# Designing a minibinder for a YbjN domain-containing protein

Our target was a YbjN domain-containing protein from Alphaproteobacteria.

Target sequence: MAPSQNQHDILLGDPIELVTRFVTNQDWLLQRRAENAVLVEVPGKWCDYQLAVTWQHNEEAMQVTCRIDVRCENDRMGDIALLAALLNQQIFMGHLALDIGTGELELRHTLPLRGAGGATPEQIEDVVDIMLGECEHCFPAIYQVAQGALSANDAAAAVMFTTEGEA

Starting binder sequence: MRMSLRQLAFSVRAHLRAYRLMRNNIEAGGVFARVAVEYARELYERAARAGDRELAELAREMWEEAERGLEELERMARQ

Predicted complex (target, then binder):
């Protein structure tokens, strides 16, 4: 801790302001900004991702959600739920959440910041980049199970063989 | 540059999700809920004119959810 304090000041900022700046620098579509919230459309390899970043005041935490544009029909719901459980064992940051009522799937992560005084630009970039990467990595398996083309077990196994660099 | 029906539906879902995430923030939740109402109504009207019954029904469901959300926020603001 002491060496980092003597080398450079750590630049802390409002998480929502930092996200807004990062999104603008990426040329992503800032769909809507409100107090303590921003909604972004991110072009991806498989689909456009819907990124929502919110500041939860009472929890003093930043919540990041990335909607995966695959809608799950009722007869596929069980296999998608199993797939999410299997993929969640591998995901480095965040977790897949399935809304049973809508069939919508998202990757979700919450960064608590109580006592920190803000976030660094690097923290913001890393959370967003890592979560988008996890969505890209998982999307083909999610799509194939939602279409009924693969079982959850087969799709999860296929993700293990299509690690970064082989996809 | 008018949004296509697919872009509009995507935007309605995005704003409804943002509203749900910001339920405890009347100002921010209100921004998202009001946009969701406006876009869902437009989506419904355009889908109905195009004869797309499935999309029109989806739009109606989203419109109703957005309206309920806005009403709840208005109720909270008066307390």
């Amino acid at each position: 801790m002491a060496p980092s304090q003597n080398q450079h000041d750590i630049l802390l900022g409002d998480p929502i302001e930092l996200v807004t700046r990062f999104v603008t620098n990426q040329d992503w579509l800032l769909q809507r900004r409100a107090e303590n919230a921003v909604l972004v459309e991110v072009p991806g390899k498989w689909c456009d991702y819907q990124l929502a970043v919110t500041w939860q005041h009472n929890e003093e935490a930043m919540q990041v959600t990335c909607r995966i544009d695959v809608r799950c029909e009722n007869d596929r719901m069980g296999d998608i739920a199993l797939l999410a459980a299997l993929l969640n064992q591998q995901i480095f940051m965040g977790h897949l959440a399935l809304d049973i009522g809508t069939g919508e799937l998202e990757l979700r992560h919450t960064l608590p910041l109580r006592g920190a005084g803000g976030a660094t630009p690097e923290q913001i970039e890393d959370v967003v980049d890592i979560m988008l990467g996890e969505c890209e990595h998982c999307f083909p398996a999610i799509y194939q199970v939602a279409q009924g083309a693969l079982s959850a077990n087969d799709a999860a196994a296929a993700v293990m063989f299509t690690t970064e660099g082989e996809a | 540059m008018r949004m296509s029906l697919r872009q509009l539906a995507f935007s309605v879902r995005a704003h409804l999700r943002a509203y749900r995430l910001m339920r405890n923030n009347i100002e921010a939740g209100g921004v998202f809920a009001r946009v969701a109402v406006e876009y869902a109504r437009e989506l419904y009207e355009r889908a109905a004119r195009a004869g797309d019954r499935e999309l029109a029904e989806l739009a109606r469901e989203m419109w109703e959810e957005a309206e309920r959300g806005l009403e709840e926020l208005e109720r909270m603001a008066r307390q």

Every structure and outcome here was predicted by computation, and none was measured in an assay.

## The binder's second helix and target R32

Let's begin with a variant combining F32W, V35E and L58E. On the binder's second helix, F32 lay against target R32, A34, A37 and L39, and V35 against target R32. On its third helix, L58 just grazed target R71.

This variant was predicted to lose much of its affinity, and it could not be placed reliably on the target. Extra bulk or charge may have spoiled the packing, but no single edit could be blamed. The starting design stayed.

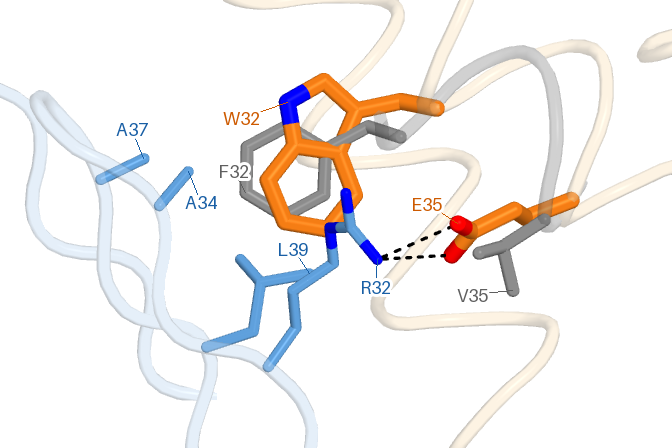
F32W and V35E near target R32, A34, A37 and L39, with old side chains gray, new ones orange and target residues blue. These views use one predicted model apiece and draw its polar contacts as dashes; the text goes by what most predictions agree on, which may be fewer bonds.

## The first helix across the target's strands

L21S changed a first-helix leucine that touched target T54 and T65 and made a backbone hydrogen bond to target Q56. Predicted engagement faded sharply, and the edit was dropped. No dependable binding arrangement emerged; serine was plausibly too short to cover this surface.

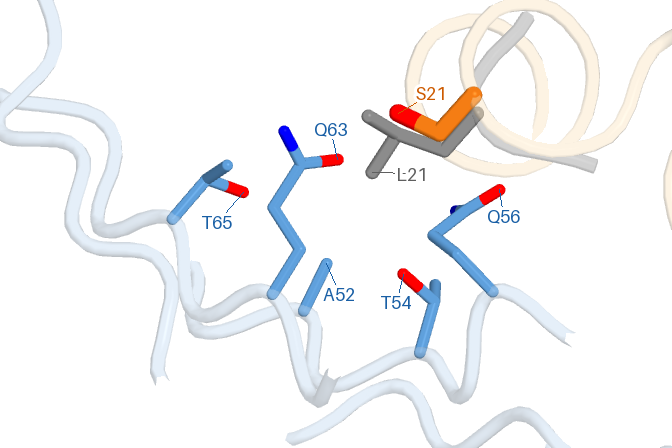
L21S, overlaid on the earlier design's pose, near target T54, Q56 and T65.

One turn back along that helix came R17F. The arginine formed salt bridges with target E104 and E106, while sitting near the like charge of target R108. What would you expect from an uncharged ring there?

With R17F, the binder was predicted to grip far better, and this became the best design so far. The ring nestled against target L39, Q50, A52, T65, R67 and E106, although binder L21 lost its bond to target Q56. Even charged side chains have carbon-rich stems, and packing among them apparently outweighed the salt bridges.

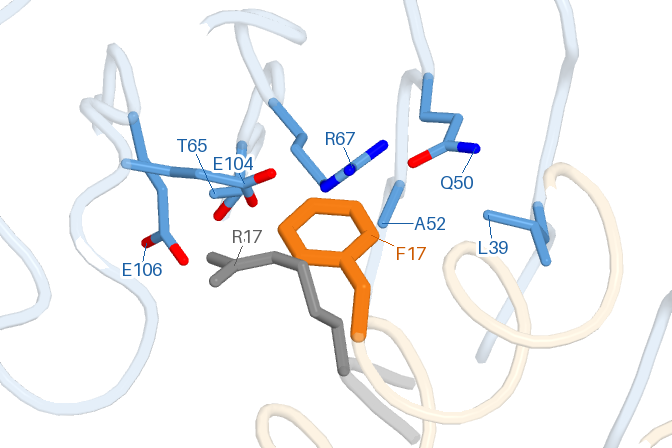
R17F among target L39, Q50, A52, T65, R67, E104 and E106.

On that background, R13M and F17Q replaced both the new ring and a first-helix arginine resting against positively charged target R67. The pair greatly decreased computed affinity, gave no trustworthy pose and was set aside. Losing the ring was the likelier cause, though methionine was never tested alone.

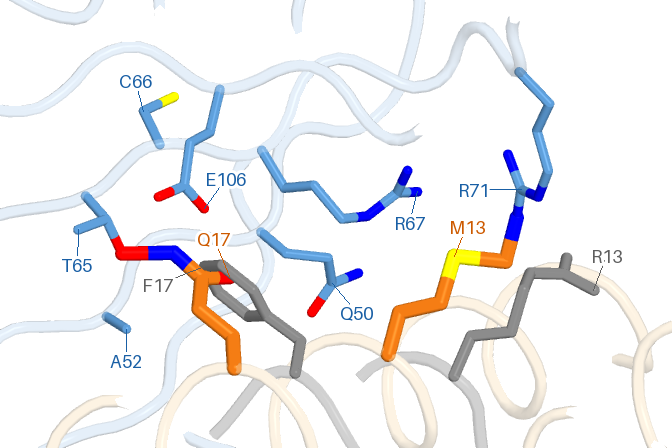
F17Q and R13M near target A52, T65, R67, R71 and E106.

## The binder's loop and its flanking helices

Now consider A18V, N25I and F32V together. On the first helix, A18 touched target L39; in the binder's loop, N25 brushed target E35 and N36; and binder F32 covered target R32, A34 and A37.

This variant was expected to lose a great deal of affinity and was not kept. Its position on the target was uncertain. Crowding at binder position 18 or lost packing at 32 could have contributed, but the edits were not separated.

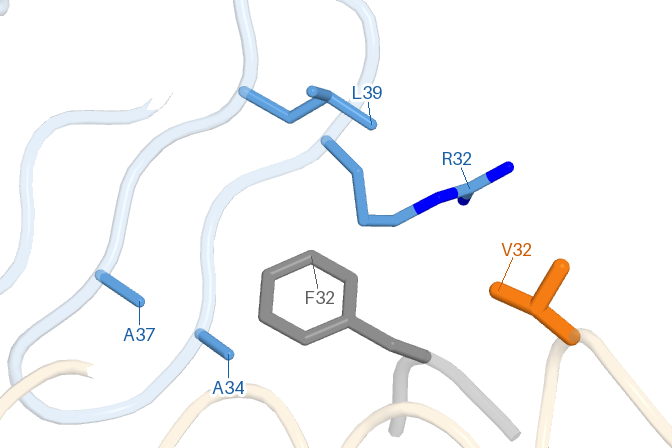
F32V, overlaid on the earlier design's pose, beside target R32, A34, A37 and L39.

Another variant combined N25D, Y39Q and L58E. Binder N25 again started beside target E35 and N36, second-helix Y39 was hydrogen-bonded to target R32, and binder L58 had no lasting contact.

Modelled engagement intensified, making this the best design so far. Binder D25 formed a hydrogen bond to target N36, and binder E27 gained one to the backbone of target E35. Meanwhile, binder Q39 hardly reached target R32, binder E58 found no steady partner, and binder R13 stopped leaning on target R67. The new bonds to the target's loop may have outweighed the losses, though the credit belonged to the set.

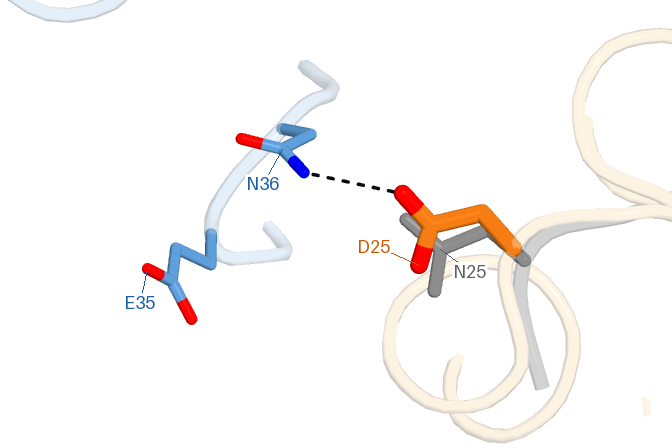
N25D beside target E35 and N36.

With those edits in place came A14G and M22T. First-helix A14 sat against target L39 and Q50, while M22, in the binder's loop, lay on target N36, A37 and T54.

The binder was predicted to grip better, and both edits joined the best design so far. Binder G14 made a backbone hydrogen bond to target Q50, while T22 only skimmed target A37 and T54. Binder F17 and E27 gained packing on target C66 and A34, respectively; binder L21 left target T54, and binder D25 lost its bond to target N36. Smaller side chains perhaps let the helix settle closer, but neither edit was isolated.

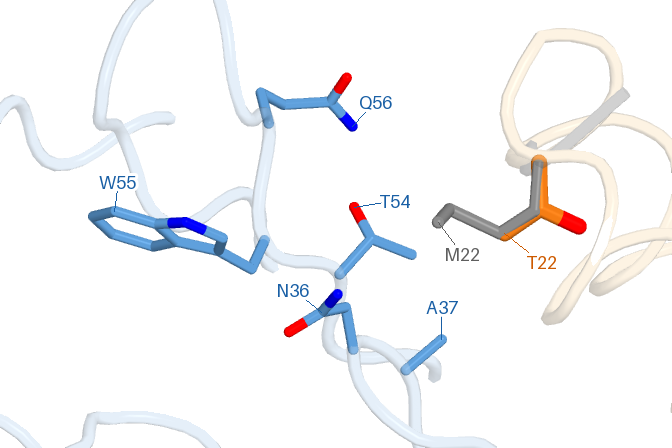
M22T near target N36, A37 and T54.

Moving into the second helix, take E27R with A28Y. Binder E27 touched target A34 and E35, bonding to the latter's backbone despite their shared negative charge. Binder A28 lightly met target A34 and A37.

These edits sharply decreased predicted affinity and were discarded. Binder R27 merely grazed target H57. Binder Y28 lay against target E35 and N36, hydrogen-bonding to the latter, and binder F32 regained target A34. Those additions apparently could not make up for losing the glutamate's contacts or accommodating a bulky tyrosine.

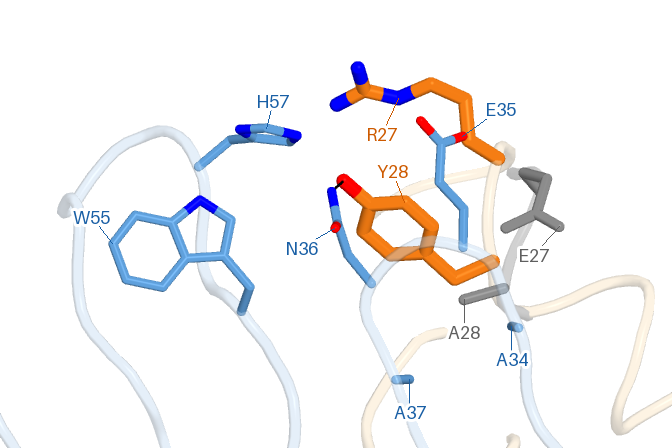
A28Y and E27R near target A34, E35, N36 and H57.

A28S, on its own, added a hydroxyl to that same alanine beside target A34 and A37. This variant was expected to roughly keep the affinity of the best design so far, so alanine stayed. The serine bonded to the backbone of target N36, and binder D25 recovered its bond to that residue. Target A34 gained contact with binder F32 but lost it with binder E27. Notice that extra hydrogen bonds brought no clear benefit, perhaps because they only replaced bonds to water.

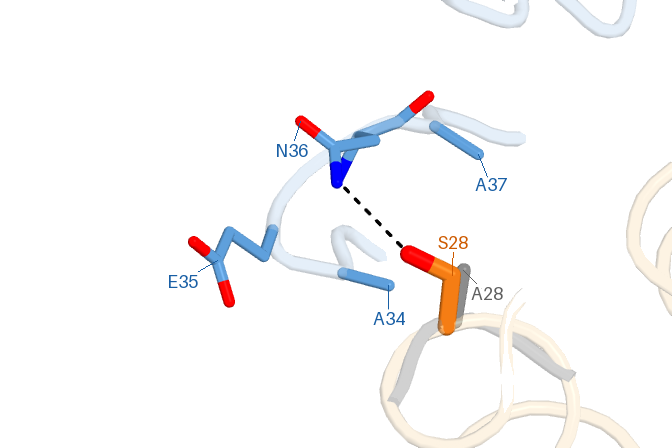
A28S beside target A34, E35, N36 and A37.

## Along the target's sheet

F10A, G14A and F32L came together. First-helix F10 rested on target E41, D48, Q50 and D69. Both it and binder G14 made backbone hydrogen bonds to target Q50, while binder F32 covered target R32, A37 and L39.

Computed engagement faded steeply, with no convincing placement, and the edits were left behind. Removing the rings probably cost packing, and the restored methyl group may have added to the damage.

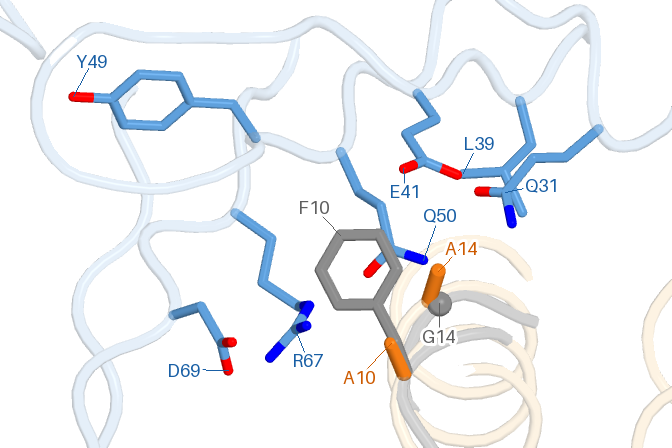
F10A and G14A, overlaid on the earlier design's pose, near target L39, E41, Q50 and D69.

Next were L21Q and E58Q. In the best design so far, L21 touched target T65, and binder E58 now formed a salt bridge with target R71.

The modelled grip was about the same, and neither edit was adopted. Binder Q21 still touched target T65 and added a hydrogen bond to target R108. The salt bridge disappeared, as did contact between binder F17 and target L39. Unlike serine, glutamine seemed long enough to stand in for leucine, although gains and losses may have cancelled.

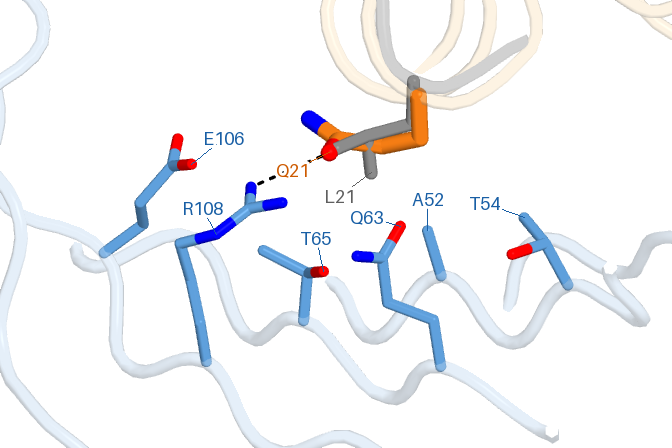
L21Q near target T54, T65 and R108.

R13W replaced a binder arginine lying close to the like charge of target R71. The edit decreased predicted affinity and was not retained. Tryptophan removed that repulsion and leaned on target R67, and binder R20 gained a salt bridge with target E104, so the contacts did not explain the decline.

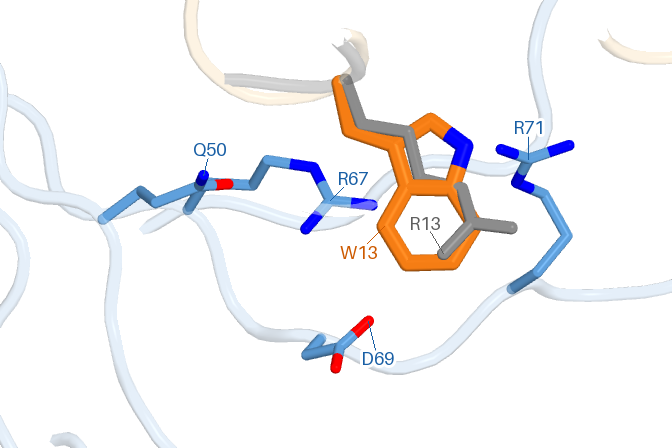
R13W near target Q50, R67, D69 and R71.

What about R13Q, replacing the same arginine near target R71? This variant was predicted to keep about the same affinity, and arginine remained. Glutamine both touched and hydrogen-bonded to target R67. Removing the charge thus seemed to offer little, and a flexible polar chain may have suited this spot better than a large ring.

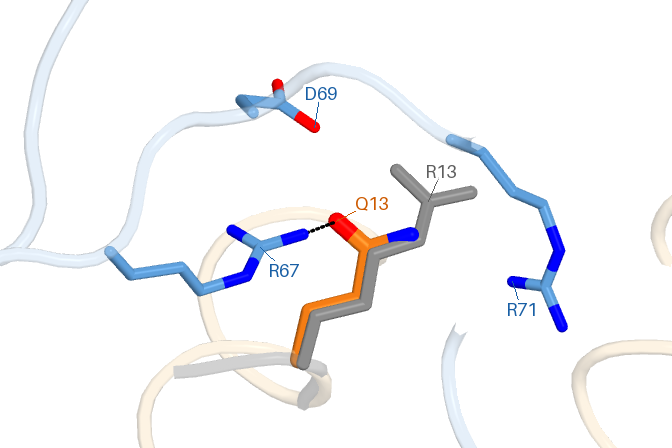
R13Q beside target R67, D69 and R71.

Over on the second helix, V35T altered a valine resting against target R32. Predicted engagement remained steady, and valine was kept. The similarly shaped threonine hydrogen-bonded to target R32 while binder H15 lost its own bond to that residue, which suggested an even trade.

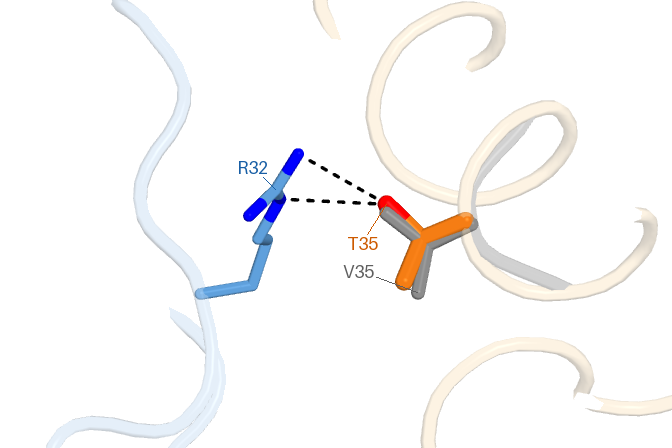
V35T beside target R32.

F17K put a positive charge where the binder's ring met target L39, A52, T65, C66, R67 and E106. The binder was computed to grip far worse, so phenylalanine stayed.

Lysine formed a salt bridge with target E106 but lacked the ring's packing. Elsewhere, binder F10 switched its backbone bond from target Q50 to R67, binder L21 regained target T54 and Q56, and binder E27 left target A34. As with the original arginine, charge pairing seemed a poor substitute for filling this site.

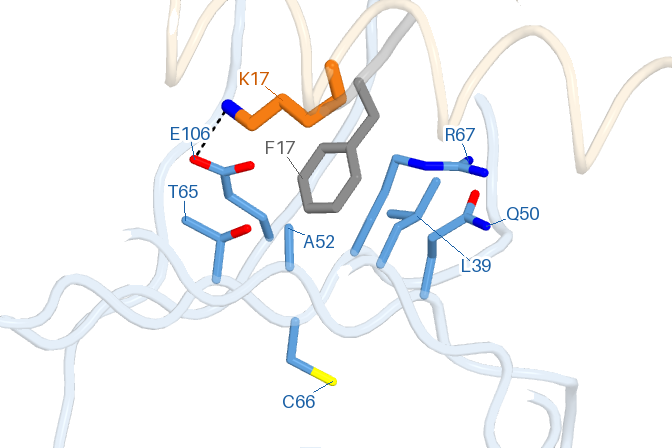
F17K among target L39, A52, T65, R67 and E106.

F10L with F17L kept both binder positions hydrophobic, replacing the ring on target E41, D48, Q50 and D69 and the ring we just discussed. The pair greatly decreased modelled affinity and was dropped.

Binder L10 reached only target D69, and L17 only target A52 and T65. Binder G14 lost its bond to target Q50, and binder E27 its packing on target A34 and bond to target E35. Binder R13 now met the like-charged target R67 and paired with target E104. Leucine apparently lacked the breadth of a flat ring at one or both sites.

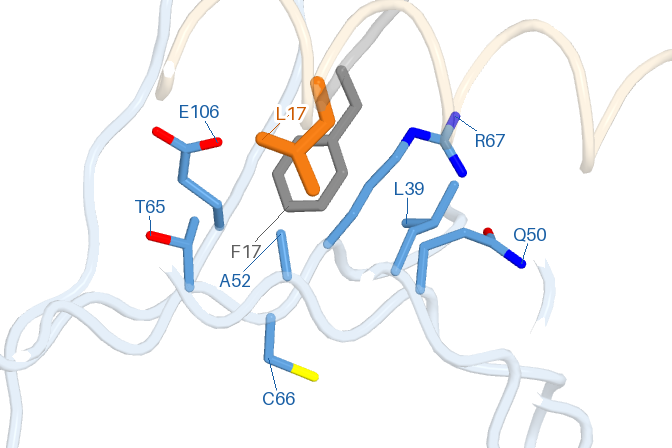
F17L among target L39, A52, T65, R67 and E106.

## Beyond the contact surface

A50S changed a second-helix alanine with no persistent target contact. The variant was expected to keep about the same affinity and was not carried forward. Serine found no steady partner either, presumably because it was too far from the target.

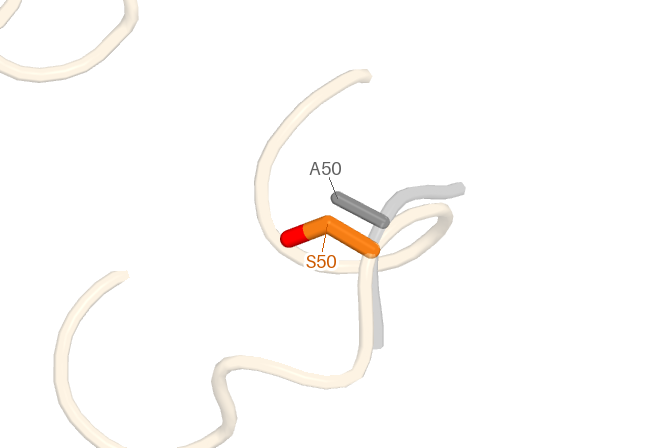
A50S, with no target residue close enough to be drawn.

## What this target wants from a binder

The best design overall carried A14G, R17F, M22T, N25D, Y39Q and L58E. It had a confidently modelled interface and was predicted to bind far better than the start.

Final sequence: MRMSLRQLAFSVRGHLFAYRLTRNDIEAGGVFARVAVEQARELYERAARAGDRELAEEAREMWEEAERGLEELERMARQ

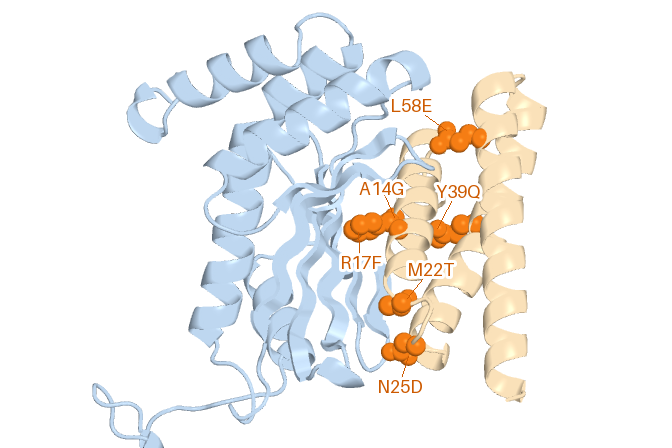
The whole final complex, with the target pale blue, the binder pale orange and side chains differing from the start as orange spheres.

So what should you take away? The predictions most clearly favored phenylalanine at binder position 17, spread across the strands around target A52, T65 and R67. Binder F10, near target Q50, and F32, near target A37 and L39, also seemed to need their rings, though they were only changed alongside other residues.

Around that core, the predictions favored leucine or glutamine over serine at binder position 21, G14 together with T22, and D25, Q39 and E58 as a set. Binder H15, V31 and V35 surrounded target R32, while binder E27 bonded to the backbone of target E35.

They argued against a positive charge at binder position 17, tryptophan at 13, and arginine at 27 combined with tyrosine at 28. On this target, they rewarded well-fitted packing more reliably than an added hydrogen bond or salt bridge.